# Shaping a nanobody against an AdoMet activation domain

The starting design is a nanobody that meets its target, an AdoMet activation domain-containing protein from Desulfonema, with all three CDR loops and part of its framework. Every structure and binding effect here comes from computation, not from an experiment.

Target sequence: MEILKNIPIELTPREVMASLSQGKRDPSWMIEPAEKAVEMARDLWEPLIIYDWLRVDGVDGENVNVASDNPGHSVSLHMGPHAGLTEKAEMALVSINSIGEKLDEKVRELNQSGETLLGYLLDSVGVMALSKVGDAASALAEKEAEERGWGVGARLSPGSLVGWPVEGQHQLCGLLPMEKAGLELNSGGIIIPFKSASGFIGMGPEYKSAKVGSVCKFCMHKETCWRRKKNHGEQ

Starting nanobody: QVQLQESGGGLVQAGGSLRLSCVASGRTIFFARMVWFRQAPGKERKFVAAITYGLIFYAESVKGRFTISRDNAKNTVHLQMNSLKPEDTAVYYCHSSVYFFMEIYWGKGTQVTVSS

Predicted structure:
Amino acid sequence: MEILKNIPIELTPREVMASLSQGKRDPSWMIEPAEKAVEMARDLWEPLIIYDWLRVDGVDGENVNVASDNPGHSVSLHMGPHAGLTEKAEMALVSINSIGEKLDEKVRELNQSGETLLGYLLDSVGVMALSKVGDAASALAEKEAEERGWGVGARLSPGSLVGWPVEGQHQLCGLLPMEKAGLELNSGGIIIPFKSASGFIGMGPEYKSAKVGSVCKFCMHKETCWRRKKNHGEQ
Amino acid sequence: QVQLQESGGGLVQAGGSLRLSCVASGRTIFFARMVWFRQAPGKERKFVAAITYGLIFYAESVKGRFTISRDNAKNTVHLQMNSLKPEDTAVYYCHSSVYFFMEIYWGKGTQVTVSS
């Protein structure tokens, strides 16, 4: 088990505006608030990854059998109808990435003070920052697999993979000592602070990709994701 | 395929009310950030209201008159619009993004016309 901090995040006002626009031109009303939100966020996010390596002992129907080498934790993860995506895995990265709670505290303050647009844009910056910290977690899996001459699968998460509900967070996050990273899981399977995400990334010699893919790759939205596939590693 | 479908627009007199709905299909909106934008003729698309997991946001021009809400069981977001004014006349668009990955969706819009 490892805890990583001080993960660099680069995010531009144009990226924030693009996430909320269909047009080729940035809306004029967004420019100054987006610049302010990005600048403000740099003092507020607290990037963190807590992760561990699992042995994958096989797939039985909708269940993925995993074990930690560190004190005998064995779990049959009920991943649902797409558990077969992990069938070729010999190992997996289990992780939680977070940007902390300070940004969300500021969003609430801005909203309460009537600076609602700025608060909303700061929330949007937080979502994008969380995604970029998640990319750093995927890079850990890619590096480990590369050193072994292996490929990697897609990043799979409860509440994201079709048929793996948010309640699956109890099993997956239970494989990590969340409290050592200042993280909690509520009874509904929501990580606290809210801007946190879990992941399961299988790896092994039979995986063919060097790059971690997204759940969208295995979903119904190939056409929607087509515009976002400028990076060849996300297909 | 995720699709967003708006409904509930129409013609109404100033001071009246309308209730817009945005129904999502193909994916649950449980972790989605759901947003209403509007675009008056010849104007830029502008922010109206948003509902996230734990927060609700309103543009100053609609605060106190409009209420956004979410029904996760029906995969639907509503915009209750009260005390309507002629300047609220616009095409209203539903927008969605998801917290765990950057998938963005837009509806086709619904026309709201407020007469004097």
């Amino acid at each position: 088990m490892e805890i990583l901090k001080n993960i660099p995040i680069e995010l531009t006002p144009r990226e924030v505006m693009a996430s909320l626009s269909q047009g080729k031109r940035d809306p004029s009303w967004m420019i100054e608030p987006a610049e302010k939100a990005v600048e403000m966020a740099r003092d507020l996010w607290e990037p963190l990854i807590i992760y561990d390596w699992l042995r994958v002992d096989g797939v039985d129907g909708e269940n993925v059998n995993v074990a930690s080498d560190n004190p005998g934790h064995s779990v049959s993860l009920h991943m649902g109808p797409h558990a077969g995506l992990t069938e070729k895995a010999e190992m997996a990265l289990v992780s939680i990435n977070s940007i902390g709670e300070k940004l969300d505290e500021k969003v609430r303050e801005l909203n309460q003070s009537g600076e609602t647009l700025l608060g909303y844009l700061l929330d949007s910056v937080g979502v994008m920052a969380l995604s970029k910290v998640g990319d750093a977690a995927s890079a850990l899996a890619e590096k480990e697999a590369e050193e072994r001459g292996w490929g990697v699968g897609a990043r799979l998460s409860p509440g994201s993979l079709v048929g793996w509900p948010v309640e699956g967070q109890h099993q997956l996050c239970g494989l990590l000592p969340m409290e050592k990273a200042g993280l909690e899981l509520n009874s509904g399977g929501i990580i606290i602070p809210f801007k946190s995400a879990s992941g399961f990334i299988g790896m092994g010699p039979e995986y063919k990709s060097a790059k971690v893919g997204s759940v969208c790759k295995f979903c119904m939205h190939k056409e929607t994701c087509w515009r976002r596939k400028k990076n060849h590693g996300e297909q | 395929q995720v699709q967003l479908q708006e409904s509930g627009g129409g013609l109404v007199q100033a001071g009246g009310s309308l209730r817009l709905s945005c129904v999502a299909s193909g994916r649950t909106i449980f972790f989605a950030r759901m947003v209403w934008f509007r675009q008056a003729p010849g104007k830029e698309r502008k922010f109206v209201a948003a509902i996230t997991y734990g927060l609700i946001f309103y543009a100053e021009s609609v605060k106190g008159r409009f209420t956004i809400s979410r029904d996760n069981a029906k995969n639907t977001v509503h915009l209750q619009m009260n005390s309507l004014k002629p300047e609220d006349t616009a095409v209203y668009y539903c927008h969605s993004s998801v917290y765990f990955f950057m998938e963005i969706y837009w509806g086709k819009g619904t026309q709201v016309t407020v007469s004097s």

Numbering runs sequentially along each chain, without an antibody scheme. The nanobody's Arg33, Val35, Phe47 and Phe57 gather around Tyr120 on a target helix. Its Phe31 and Tyr53 reach target Ile190 and Phe194 respectively, while framework residues lie against target Trp29. Each candidate mutates the incumbent, the best design so far.

## The helical face

What happens with Leu55 to Ile in CDR2 and Ser97 to Leu in CDR3?

Prediction: the pair is computed to be favorable and becomes the incumbent. Ile55 keeps leucine's contact with target Arg108 and adds Val107. Leu97 reaches target Val127, where serine has no steady partner. Better coverage of nonpolar surface may explain the gain, though neither mutation is tested alone.

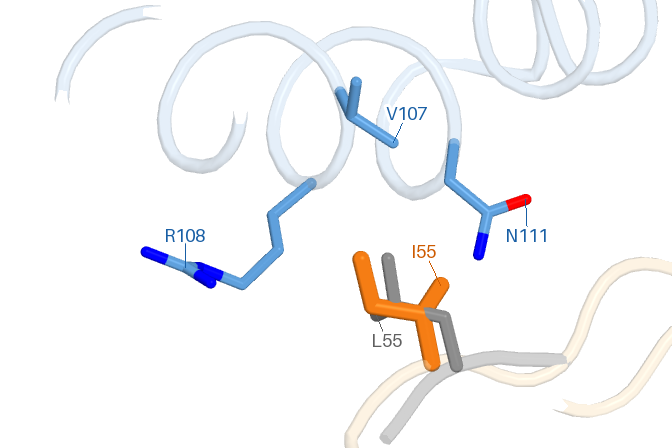
Leu55 to Ile beside target Val107, Arg108 and Asn111, with the old side chain gray, the new one orange and target residues blue. Dashes in these pictures mark polar contacts in a single prediction; the discussion ignores those that don't recur across predictions.

How does Arg33 to Gln fare in CDR1?

Prediction: it scores above the incumbent and is kept. Arginine's salt bridge to target Asp123 becomes a hydrogen bond, while glutamine still bonds to Ser124 and rests on Tyr120. Binder Phe57 now reaches that aspartate too, suggesting that a shorter polar side chain lets its neighbors settle against the helix.

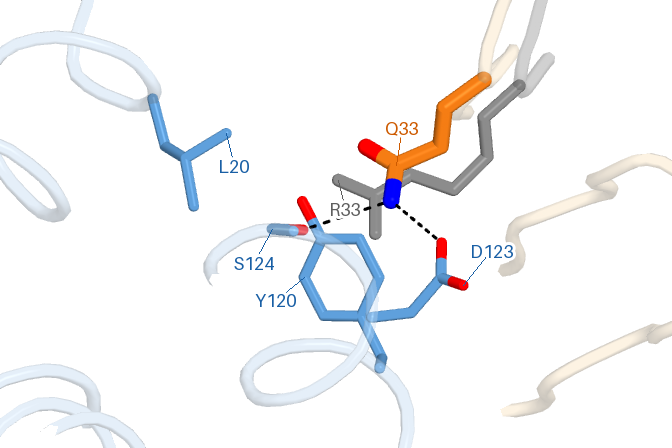
Arg33 to Gln with target Tyr120, Asp123 and Ser124.

## Along CDR3

What about Met102 to Leu with Tyr105 to Phe?

Prediction: the pair is tolerated, and the incumbent stays. Leucine touches target Met128 and Ser131, but the backbone hydrogen bond from position 102 to that serine is gone. Neither ring at 105 has a stable target partner.

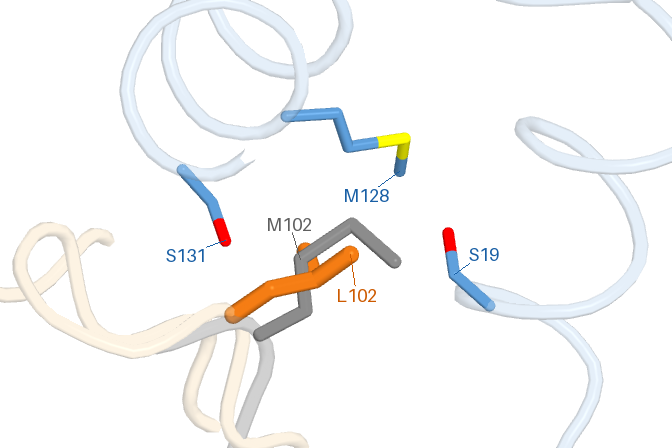
Met102 to Leu near target Ser19, Met128 and Ser131.

Does Phe100 to Ala make a difference?

Prediction: it scores level with the incumbent and is not adopted. Phenylalanine lies against target Ser157, Ser160 and Ala197, whereas alanine only grazes the area. The large ring appears dispensable.

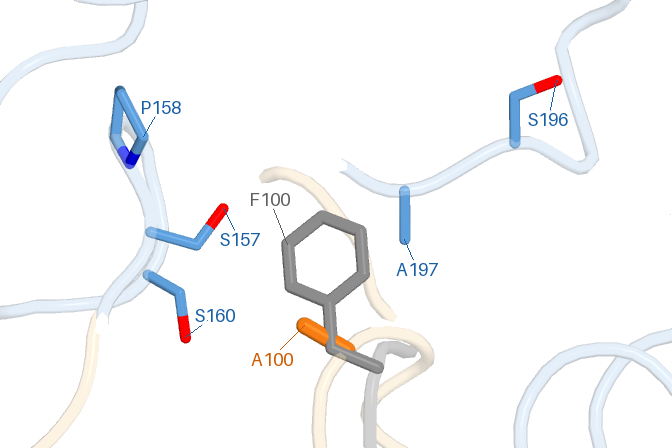
Phe100 to Ala with target Ser157, Ser160 and Ala197.

## Around target Asp123

What follows from Phe57 to Arg in CDR2 and His95 to Phe in CDR3?

Prediction: the pair is severely damaging and is dropped. Phe57 normally nestles among target Val107, Asn111, Thr116, Gly119, Tyr120 and Asp123, while His95 skims target Ser19 and Leu20. The candidate cannot be placed reliably, so its contacts are unknown. Burying a charge in the ring's place could be costly, but either mutation may be responsible.

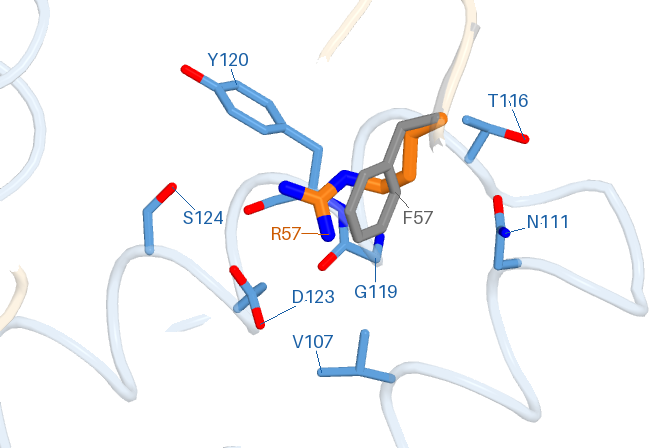
Phe57 to Arg, overlaid on the earlier design's pose, among target Val107, Asn111, Tyr120 and Asp123.

How do Thr52 to Ser in CDR2 and Val98 to Leu, Phe100 to Val and Tyr105 to Trp in CDR3 work together?

Prediction: the combination is advantageous, and all four carry forward. Ser52 hydrogen-bonds to target Asp123, which threonine hardly reaches. Val100 keeps target Ser157 and trades Ser160 and Ala197 for Arg155. Position 98 still just brushes target Val127, and 105 remains unengaged. Binder Thr28 gains a backbone hydrogen bond with target Ser160 as binder Arg27 loses its bond there. No single mutation can claim the credit.

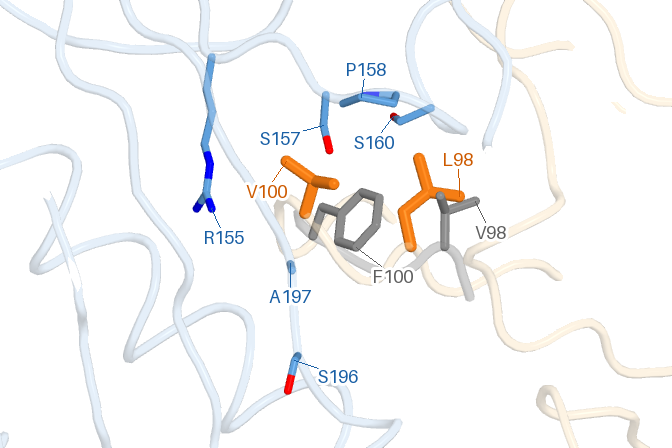
Phe100 to Val and Val98 to Leu, with target Arg155, Ser157 and Ser160.

What does Gln33 to Ser do?

Prediction: it scores far below the incumbent, so glutamine stays. Serine loses the contact with target Tyr120 and the hydrogen bonds to Asp123 and Ser124, and binder Thr28 lets go of target Ser160. Serine is probably too short for a gap that both arginine and glutamine span.

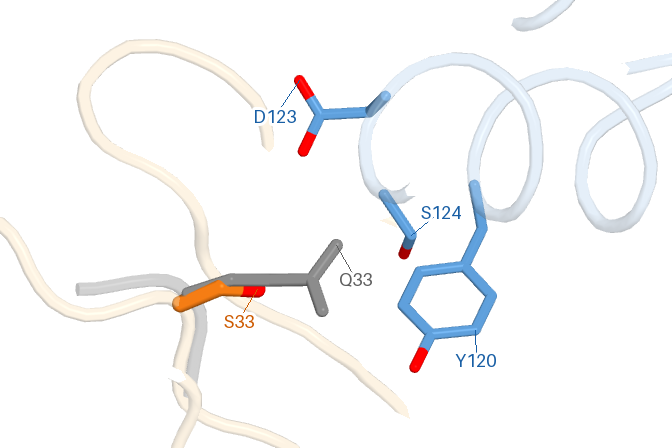
Gln33 to Ser facing target Tyr120, Asp123 and Ser124.

And Ser52 to Asp, together with Trp105 to Tyr?

Prediction: this candidate is computed to be favorable and takes over. Asp52 gives up serine's hydrogen bond and sits near the like charge of target Asp123, but forms a salt bridge with target Lys195. That attraction plausibly outweighs the repulsion. Position 105 still has no steady contact, though its contribution cannot be excluded.

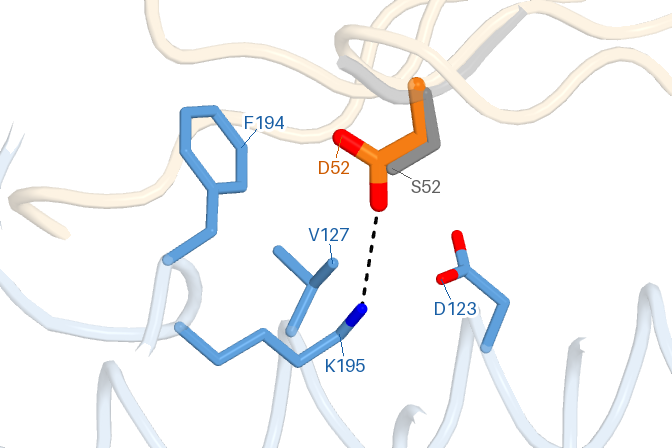
Ser52 to Asp with target Asp123, Phe194 and Lys195.

How about Phe57 to Gln with Val100 to Glu?

Prediction: the result is neutral, and neither is kept. Gln57 retains target Asn111, Gly119 and Tyr120 but loses Val107, Thr116 and Asp123. Glu100 adds a salt bridge to valine's partner, target Arg155, and a hydrogen bond to Ser157. A loss and a gain may be canceling.

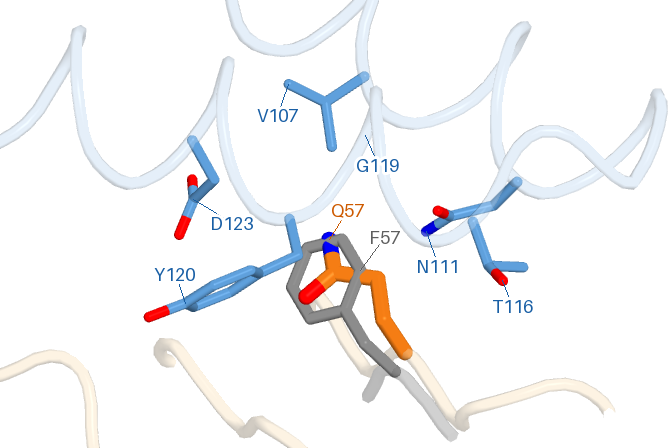
Phe57 to Gln among target Val107, Asn111, Gly119 and Tyr120.

## Where CDR1 and CDR3 meet the target

What comes of Thr28 to Met, Phe31 to Leu, Tyr53 to Phe and Phe101 to Gln, spread over all three loops?

Prediction: the set is tolerated without displacing the incumbent. Met28 preserves the backbone bond to target Ser160 and adds Val162. Leu31 keeps only target Gly159, losing Val166, Ile190 and Phe194. Phe53 matches tyrosine's contacts, while Gln101 loosens the contact with target Arg155, Gly213 and Ser214. The contacts do not explain why these losses cost so little.

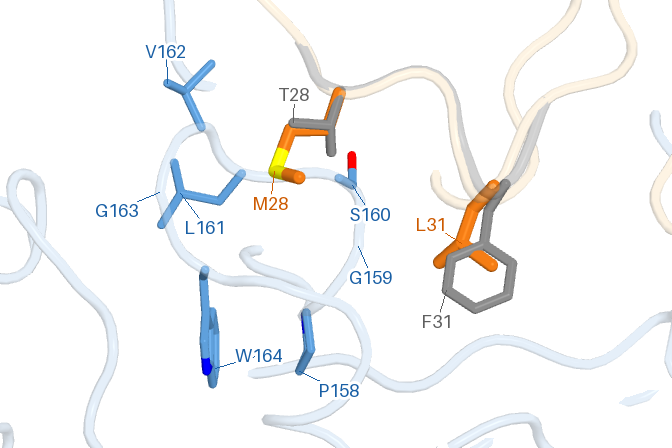
Thr28 to Met and Phe31 to Leu along target Gly159, Ser160 and Val162.

Do Arg27 to Gln and Met102 to Phe shift the balance?

Prediction: the candidate scores about the same and is set aside. Gln27 hydrogen-bonds to target Ser160, which arginine simply touches. Phe102 covers target Met128 and Lys132 as methionine does, without the backbone bond to Ser131.

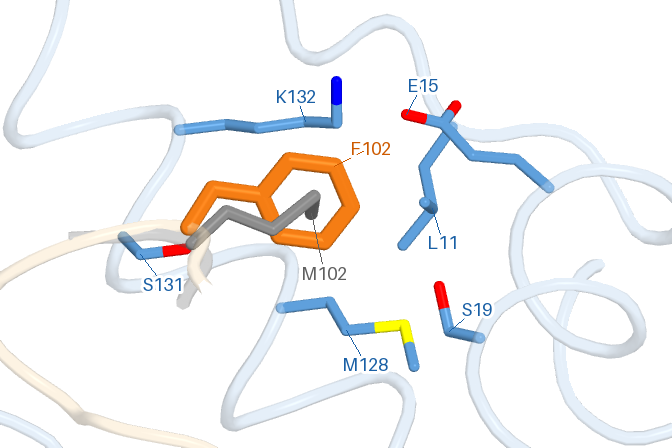
Met102 to Phe beside target Met128, Ser131 and Lys132.

What is the effect of Phe101 to Tyr?

Prediction: it is neutral, so phenylalanine remains. Both rings lean on target Arg155, Gly213 and Ser214, and tyrosine adds a hydrogen bond to the glycine's backbone. That bond may merely replace one with water.

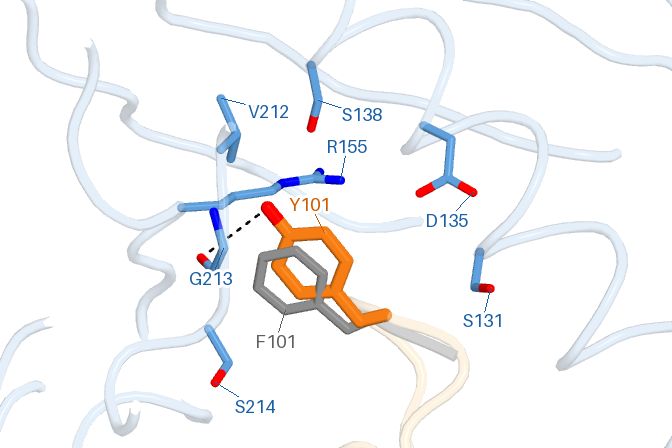
Phe101 to Tyr with target Arg155, Gly213 and Ser214.

And Phe101 to Asn?

Prediction: it is tolerated, again leaving the incumbent in place. Asparagine makes only glancing contact with the ring's target partners, which suggests that this position contributes little.

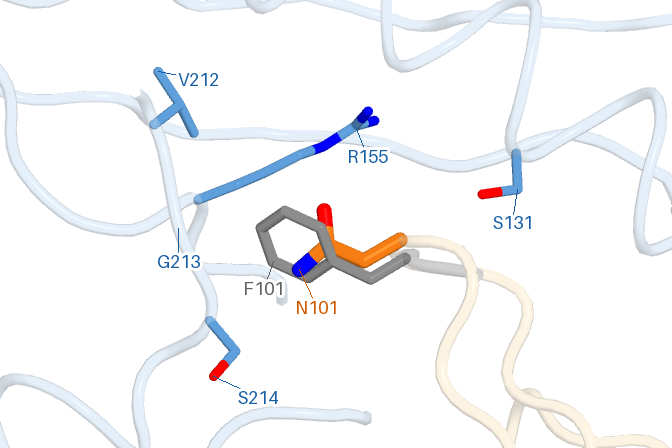
Phe101 to Asn near target Ser131, Arg155 and Gly213.

Where do Phe30 to Tyr and Val35 to Thr, both in CDR1, lead?

Prediction: they score level with the incumbent and are not retained. Tyr30 keeps target Val166 and Ile190 and adds Gly159. Thr35 stays against target Tyr120 and now hydrogen-bonds to it. Both roughly preserve the original shape, perhaps explaining the tie.

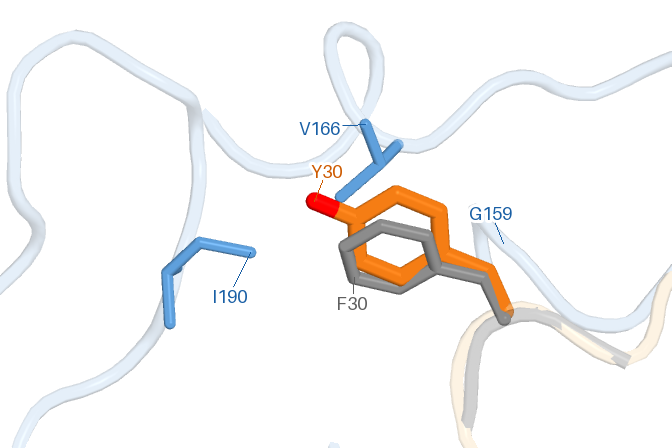
Phe30 to Tyr with target Gly159, Val166 and Ile190.

What happens with Tyr53 to Ile in CDR2 and Leu97 to Tyr in CDR3?

Prediction: the pair is computed to be neutral, and the incumbent holds. Ile53 keeps target Phe194 but loses Ile190. Tyr97 keeps target Val127 and Met128 but loses Ser124. Each still covers nonpolar surface, which may suffice.

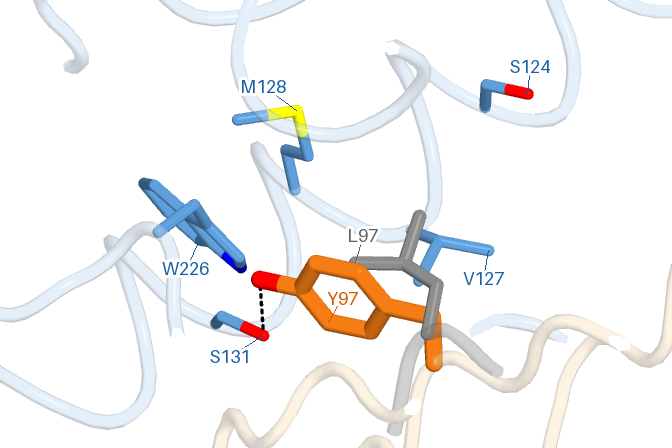
Leu97 to Tyr beside target Ser124, Val127 and Met128.

## The whole interface

The best design carries Arg33 to Gln, Thr52 to Asp, Leu55 to Ile, Ser97 to Leu, Val98 to Leu and Phe100 to Val. It scores far above the start, with a confidently predicted interface.

Final nanobody: QVQLQESGGGLVQAGGSLRLSCVASGRTIFFAQMVWFRQAPGKERKFVAAIDYGIIFYAESVKGRFTISRDNAKNTVHLQMNSLKPEDTAVYYCHSLLYVFMEIYWGKGTQVTVSS

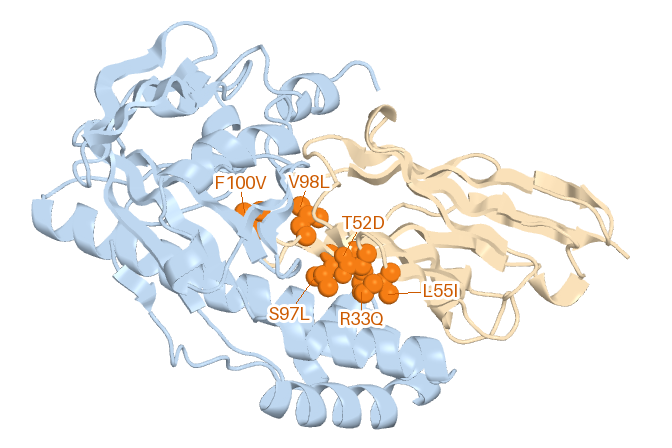
The final complex, with the target pale blue, the binder pale orange and side chains that differ from the start as orange spheres.

The predictions favor a binder anchored on the target helix bearing Tyr120, Asp123 and Ser124. The clearest preference is at binder position 33, for a polar side chain long enough to reach that helix, with glutamine ahead of arginine. Evidence from combined mutations supports aspartate at 52 near target Lys195, isoleucine at 55 against target Val107, and a bulky, largely nonpolar residue at 97 over target Val127 and Met128.

Binder positions 100, 101, 102 and 105 accept several side chains with little predicted effect. The changes to avoid are shortening position 33 to serine and pairing arginine at 57 with phenylalanine at 95.